How does a binder hold a surface where greasy leucine, phenylalanine and methionine side chains lie among polar groups and exposed backbone? It has to cover the nonpolar parts while finding partners for the polar atoms it takes away from water. Here the surface belongs to a guanylate kinase-like domain-containing protein from Burkholderiales, and the binder is a nanobody. All structures and effects on binding are computed, not measured.

Target sequence: MNRRLIYVVGPSGAGKDSVLSWLRQHTPLTAPVHWAKRTIDRPKVDLPNAEDHFPVDAETFERMVADGEFAMQWEANTHRYGIRSDELKHLSYPSWCVIVNGSRAHLPTAARAFSGLTVLHVTASTEVLRQRLVSRGREPEEAINARLMRTVPISIPAGSNLIEIINNSTLDDAGAELLKKLHYLNLLS

Starting nanobody: EVQLLESGGGLVQPGGSLRLSCAASGFSLSIYDTSWVRQAPGKGPEWVSAISGYTGDIDYADSVKGRFTISRDNSKNTLYLQMNSLRAEDTAVYYCAKGGFNPAGEYDYRGQGTLVTVSS

Predicted structure:
Amino acid sequence: MNRRLIYVVGPSGAGKDSVLSWLRQHTPLTAPVHWAKRTIDRPKVDLPNAEDHFPVDAETFERMVADGEFAMQWEANTHRYGIRSDELKHLSYPSWCVIVNGSRAHLPTAARAFSGLTVLHVTASTEVLRQRLVSRGREPEEAINARLMRTVPISIPAGSNLIEIINNSTLDDAGAELLKKLHYLNLLS
Amino acid sequence: EVQLLESGGGLVQPGGSLRLSCAASGFSLSIYDTSWVRQAPGKGPEWVSAISGYTGDIDYADSVKGRFTISRDNSKNTLYLQMNSLRAEDTAVYYCAKGGFNPAGEYDYRGQGTLVTVSS
Repeated sequence: MNRRLIYVVGPSGAGKDSVLSWLRQHTPLTAPVHWAKRTIDRPKVDLPNAEDHFPVDAETFERMVADGEFAMQWEANTHRYGIRSDELKHLSYPSWCVIVNGSRAHLPTAARAFSGLTVLHVTASTEVLRQRLVSRGREPEEAINARLMRTVPISIPAGSNLIEIINNSTLDDAGAELLKKLHYLNLLS
Repeated sequence: EVQLLESGGGLVQPGGSLRLSCAASGFSLSIYDTSWVRQAPGKGPEWVSAISGYTGDIDYADSVKGRFTISRDNSKNTLYLQMNSLRAEDTAVYYCAKGGFNPAGEYDYRGQGTLVTVSS
């Protein structure tokens, strides 16, 4: 059904955003790929590698929900996220794919709305995840270990496809494997 | 609000044909997946067919392939099911629903249904 809708998920520390940024940098501008922009109820961060999202305030986000502007919406990290329906319109063109930086918790809802979507699961080993989270210094190590112990395997919705990328080594290795898989699956030419 | 209104059901002989319609409002058929689902008396829901909103890709349950055709008119926001070569086992209440393939046949939004009876 919606195999060209690529829904990207991955645990904290797996490097999901870095892998997506790498892929975007290594995809020709002429390629039939649309990178769905998220609408988020938080301010833009003026940093070189920050996501280029549509910032809105909470009141505006609620109005957009009421007006039916989102094809997808979820909550994470104390903020609300939305994918506007216009961000998905390229799926109506032959051979185009659309890449959504999504949420694991929202994946079942997205797959009910868009059956047959492709899940891109960016992971790493538990030890690599732990090392990366500890090196960030944002949480006590005991909290990180507890969170990693609670992690459950991903459950792929019925009828959905799966691409799994294990980012244990270099970003270039993970990105090159992703490009190869997208090519073999005819999702990116 | 999401509304789905089925019509076109009725009594038909085996081997006959029937066309169902579903008028949708509160969402666009050109965006969201939509399905036909049926429920025979005393049985659980059974997914029949779906069409993708953006791509227009179509899928059918094995039990109806080659006999049923799903289509839509996006300008009227209306979903259709052409049913040919009808059999007694096709007797059911037919619903249209917002959503694609679901093996449980359960949907948050579906219509009140239209009855199709295939009988001699």

Numbering runs sequentially along each chain, not by an antibody scheme. In the nanobody's CDR1 loop, Y32 and D33 meet the target around F114. CDR2 covers target M1 and sets Y54 against a helix bearing L88 and L91, while CDR3 reaches target R112 and A158. Each variant is compared with the working design, the best so far.

I58T is likely, by prediction, to be highly beneficial for binding. This CDR2 residue only grazes target M1, whether as isoleucine or as the smaller, polar threonine. The gains lie elsewhere: binder I31 meets target S85, binder A50 meets target M1, and binder D33 forms a backbone-to-backbone hydrogen bond with target A113. The effect is plausibly indirect, through the way the loops settle. I58T enters the working design.

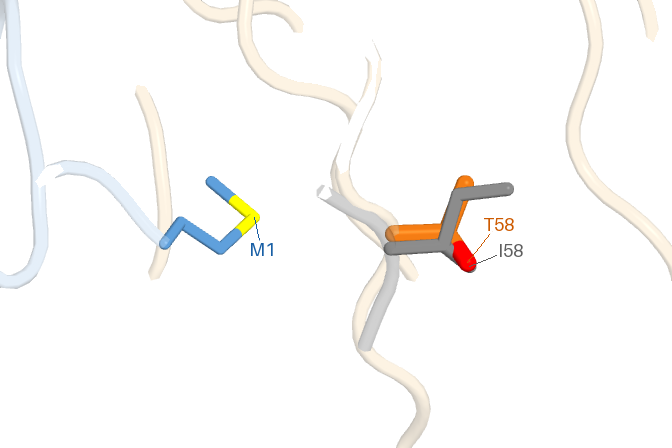
I58T near target M1, with the old side chain gray, the new one orange and the target blue. Only one of the repeated predictions is pictured each time, with dashes for its possible hydrogen bonds; the discussion ignores those that don't recur across predictions.

With G100D in place, predicted binding falls sharply. G100, in CDR3, hydrogen-bonds through its backbone to that of target R112, whereas the variant has no reliable bound position. Glycine allows close approaches and unusual backbone angles, either of which aspartate may prevent. G100 stays.

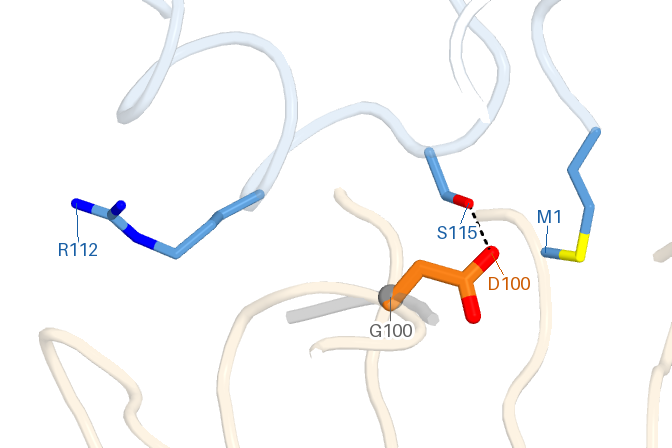
G100D with target M1, R112 and S115.

For D57F, the prediction is a large impairment. D57, in CDR2, rests against target M1. Phenylalanine might seem a natural partner for methionine, yet the variant cannot be placed with confidence. The ring may be too bulky, or the lost charge may matter. D57 is retained.

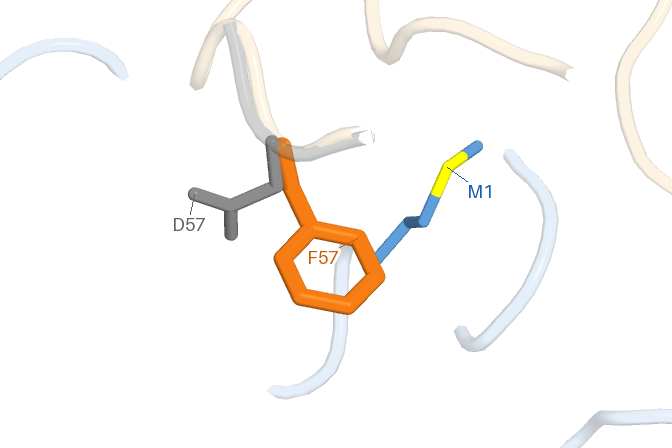
D57F overlaid on the earlier design's pose, beside target M1.

Modelled engagement of the target by the D33G/D57Y variant wanes steeply. Binder D33 hydrogen-bonds to target N2, S115 and the A113 backbone, and lies against M1, A113 and F114. Glycine removes its side chain, while tyrosine again puts a ring at binder position 57. No dependable complex emerges, and either replacement could be responsible. Neither is kept.

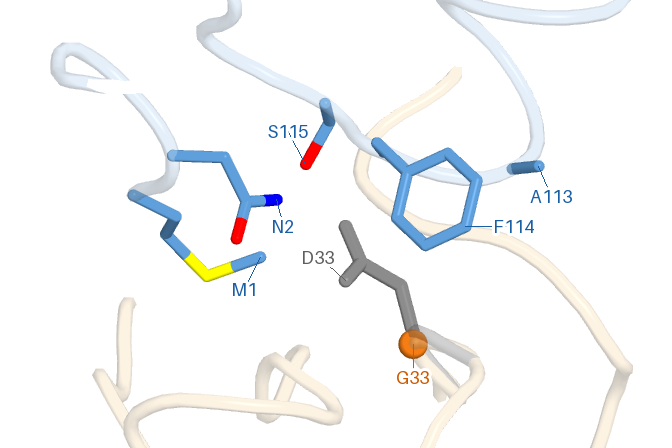
D33G overlaid on the earlier design's pose, with target N2, F114 and S115.

D33K/I51V appears strongly detrimental to computed binding. Lysine puts a long, positive side chain where a short carboxylate suited target N2 and S115. I51, in CDR2, only brushes target M1, so the charge reversal is the likelier cause, although the variant's placement is too uncertain to confirm this. The working design stands.

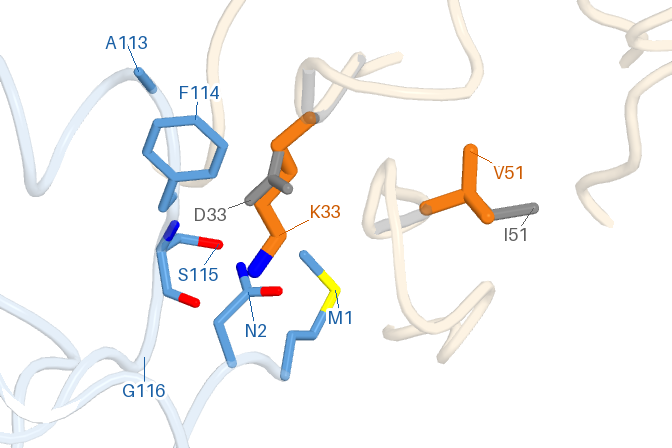
D33K/I51V with target M1, N2, F114 and S115.

S52K/Y54F is expected to be very detrimental relative to the working design. In CDR2, S52 touches target M1 and hydrogen-bonds to N2, while Y54 bonds to the backbone of target S85. Lysine may crowd the first site, and phenylalanine lacks a hydroxyl for the second. Their effects cannot be separated, no trustworthy pose results, and both are dropped.

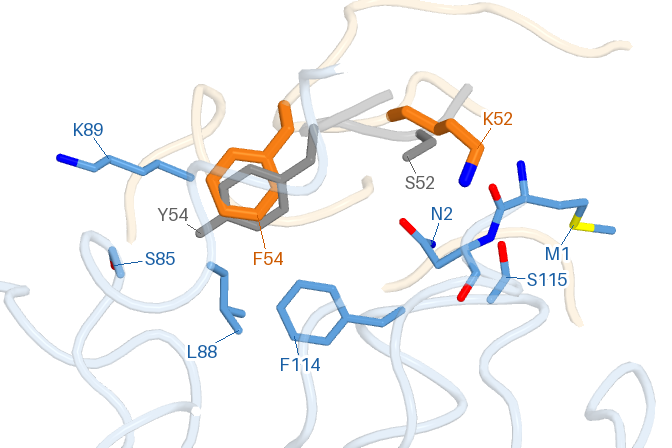
S52K/Y54F with target M1, N2, S85, L88 and F114.

With S52Q/G100D in place, modelled binding drops steeply. The replacements alter the binder's hydrogen-bonding partners for target N2 and R112, and the bound arrangement becomes uncertain. Since G100D is damaging alone, we learn little about glutamine at position 52. Neither carries forward.

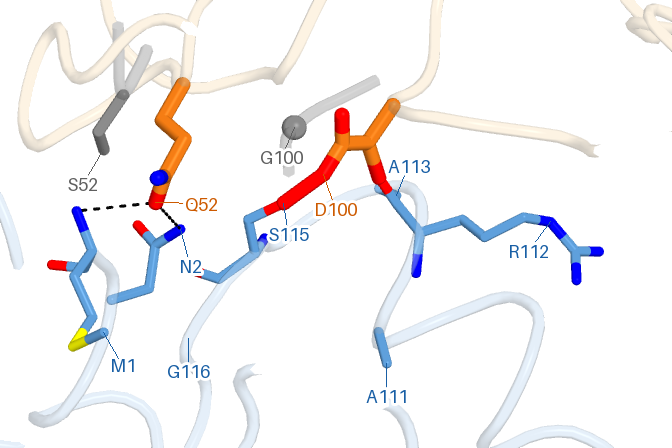
S52Q/G100D with target M1, N2, R112 and S115.

The forecast for D33W/T55V/D59T is a severe impairment. Tryptophan brings a large ring into the polar site at target N2 and S115. In CDR2, T55 loses its hydroxyl beside target L91, and D59 loses its charge beside target M1. Crowding by tryptophan is a reasonable guess, but there is no credible complex to inspect. All are set aside.

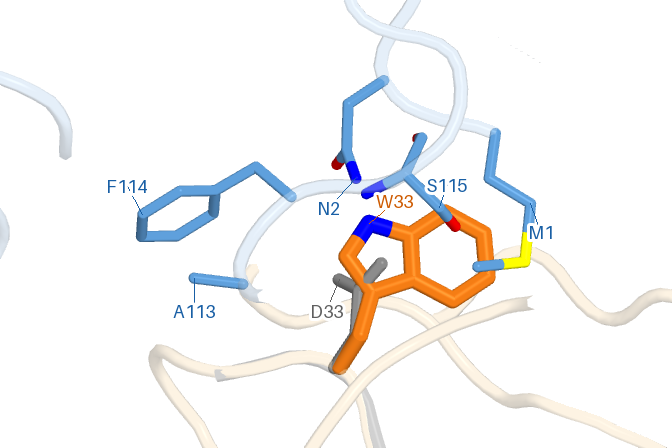
D33W overlaid on the earlier design's pose, with target N2, F114 and S115.

Predicted engagement by the I31V/Y32I variant intensifies. In CDR1, V31 keeps the contact with target S85. Binder I32 still lies against target A113 and F114, but gives up tyrosine's contact with A71 and its hydrogen bond to the F70 backbone. That bond is evidently dispensable here, although the contacts do not explain the gain. Both replacements join the working design.

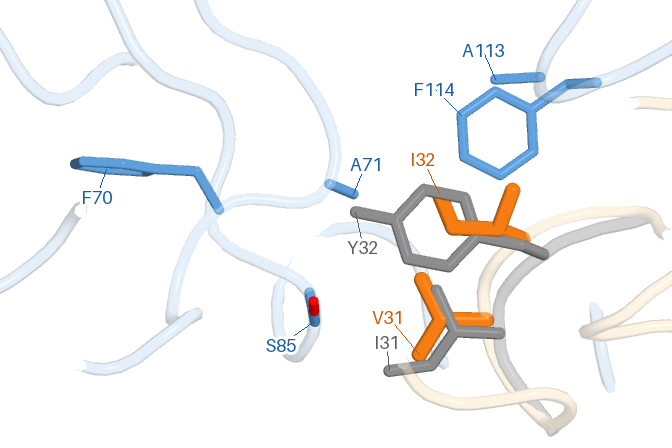
I31V/Y32I with target F70, A71, S85, A113 and F114.

Y54N appears highly detrimental to predicted binding. The binder's tyrosine spreads over target L88, K89, L91 and F114, besides bonding to the S85 backbone. Asparagine can form hydrogen bonds too, but is probably too short and polar to cover this largely greasy patch. The variant finds no convincing position and is discarded.

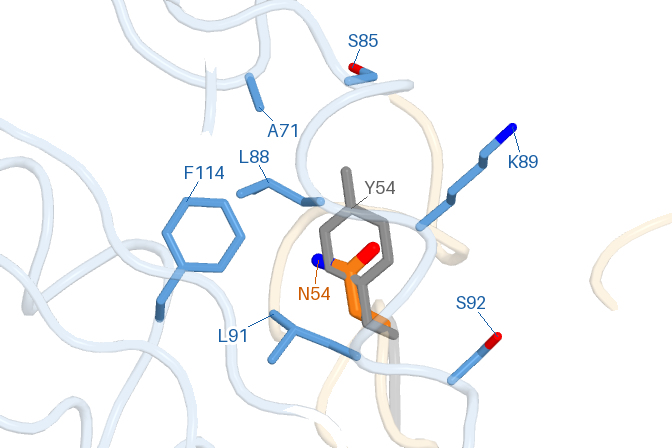
Y54N with target S85, L88, K89, L91 and F114.

S28T/D57S is likely, by computation, to be very detrimental to binding. Position 28, in CDR1, makes no lasting target contact with either side chain. Binder S57 trades aspartate's packing against target M1 for a hydrogen bond to its backbone, and binder T55 gains one there too. These contacts do not account for the loss, and they show that added hydrogen bonds need not improve a design. The working design is unchanged.

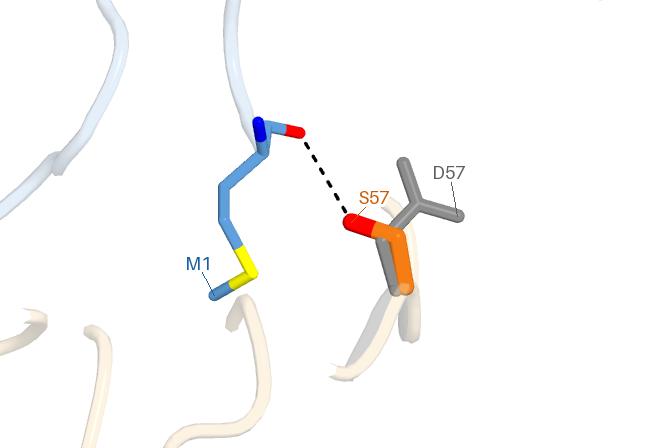
D57S beside target M1.

With V31I/I32F/Y54L in place, predicted binding rises. The restored I31 reaches target K89 and F114 as well as S85. Binder F32 keeps target F114 and exchanges A113 for A71. Binder L54 loses the S85 hydrogen bond and the K89 contact but still covers target L88, L91 and F114, and binder T55 regains its contact with L91. All three new side chains meet target F114, suggesting a better nonpolar fit around that ring, though none can take the credit alone. The set becomes the working design.

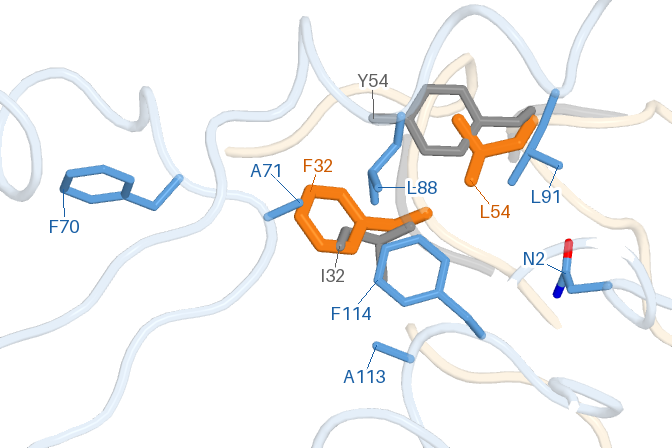
I32F/Y54L with target A71, L88, L91 and F114.

For I31D/T55F, a major impairment is predicted. Aspartate introduces a charge where I31 lies against target S85, K89 and F114, and phenylalanine adds bulk where T55 meets target L91. Either the cost of burying a charge or crowding could explain why no reliable pose remains. Neither replacement is adopted.

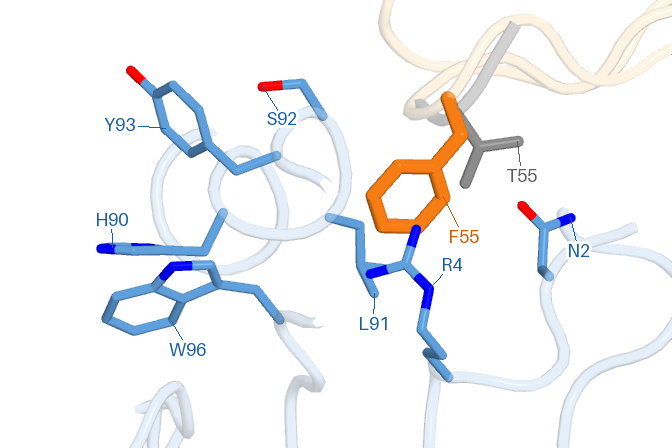
T55F overlaid on the earlier design's pose, with target H90, L91, S92 and Y93.

Computed engagement by the D33L/D108E variant wanes greatly. Leucine is close to aspartate in shape, but its side chain cannot hydrogen-bond to target N2 or S115. D108E is a conservative CDR3 replacement at a position that only skims target R112. Suspicion therefore falls on D33L, although the variant's geometry is unresolved. Both are rejected.

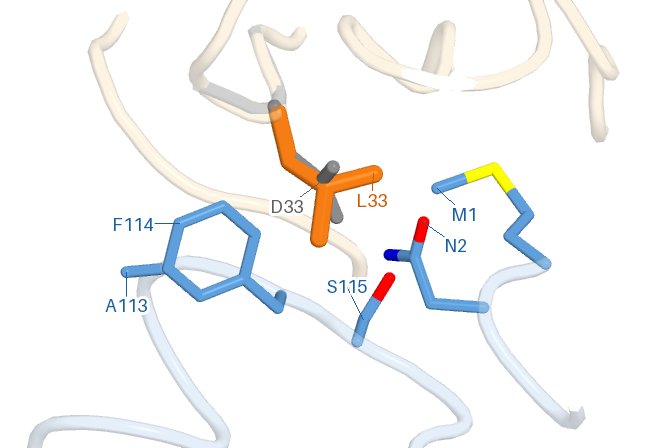
D33L overlaid on the earlier design's pose, with target N2, F114 and S115.

F32H/D33L appears severely detrimental to modelled binding. Histidine puts a more polar ring where F32 meets target A71 and F114, and leucine again removes the carboxylate facing target N2 and S115. No well-defined complex results. This fits a need for D33, though histidine may contribute, and the pair is not kept.

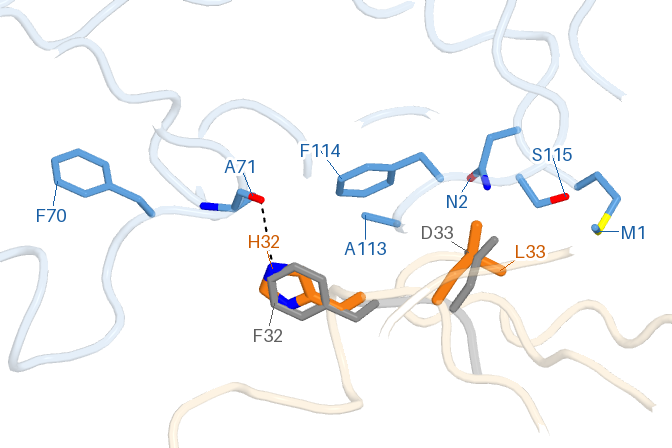
F32H/D33L with target N2, A71, F114 and S115.

The best design overall is the one produced by V31I/I32F/Y54L. It differs from the start by Y32F/Y54L/I58T, is predicted to bind far better, and has a confidently modelled interface.

Final nanobody: EVQLLESGGGLVQPGGSLRLSCAASGFSLSIFDTSWVRQAPGKGPEWVSAISGLTGDTDYADSVKGRFTISRDNSKNTLYLQMNSLRAEDTAVYYCAKGGFNPAGEYDYRGQGTLVTVSS

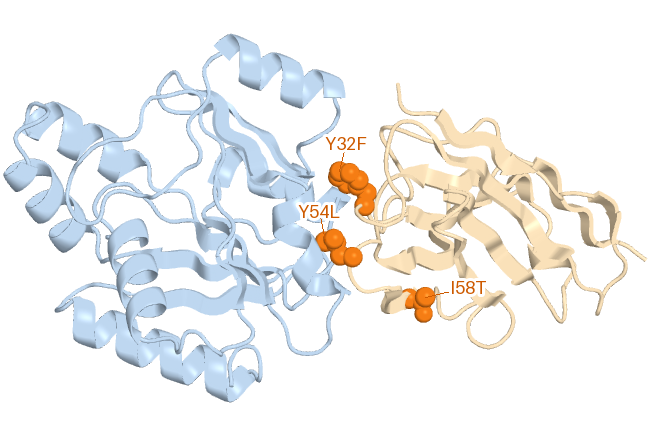
The whole final complex, with the target pale blue, the binder pale orange and side chains that differ from the start as orange spheres.

What does this target want? The predictions favor nonpolar binder side chains at positions 31, 32 and 54, gathered around target F114 and extending to L88 and L91. Isoleucine, phenylalanine and leucine, respectively, make the best combination tried, with no need for tyrosine hydroxyls. Beside that cluster they favor compact polar residues: binder D33 facing target N2 and S115, and binder S52 facing N2, although both are replaced only alongside other positions. They also favor threonine at binder position 58, aspartate at 57 against target M1, and glycine at 100 for the backbone bond to target R112.

The clearest things to avoid are asparagine at binder position 54, phenylalanine at 57 and aspartate at 100. The combined variants also argue against giving up D33, enlarging S52 or T55, and placing a charge at 31.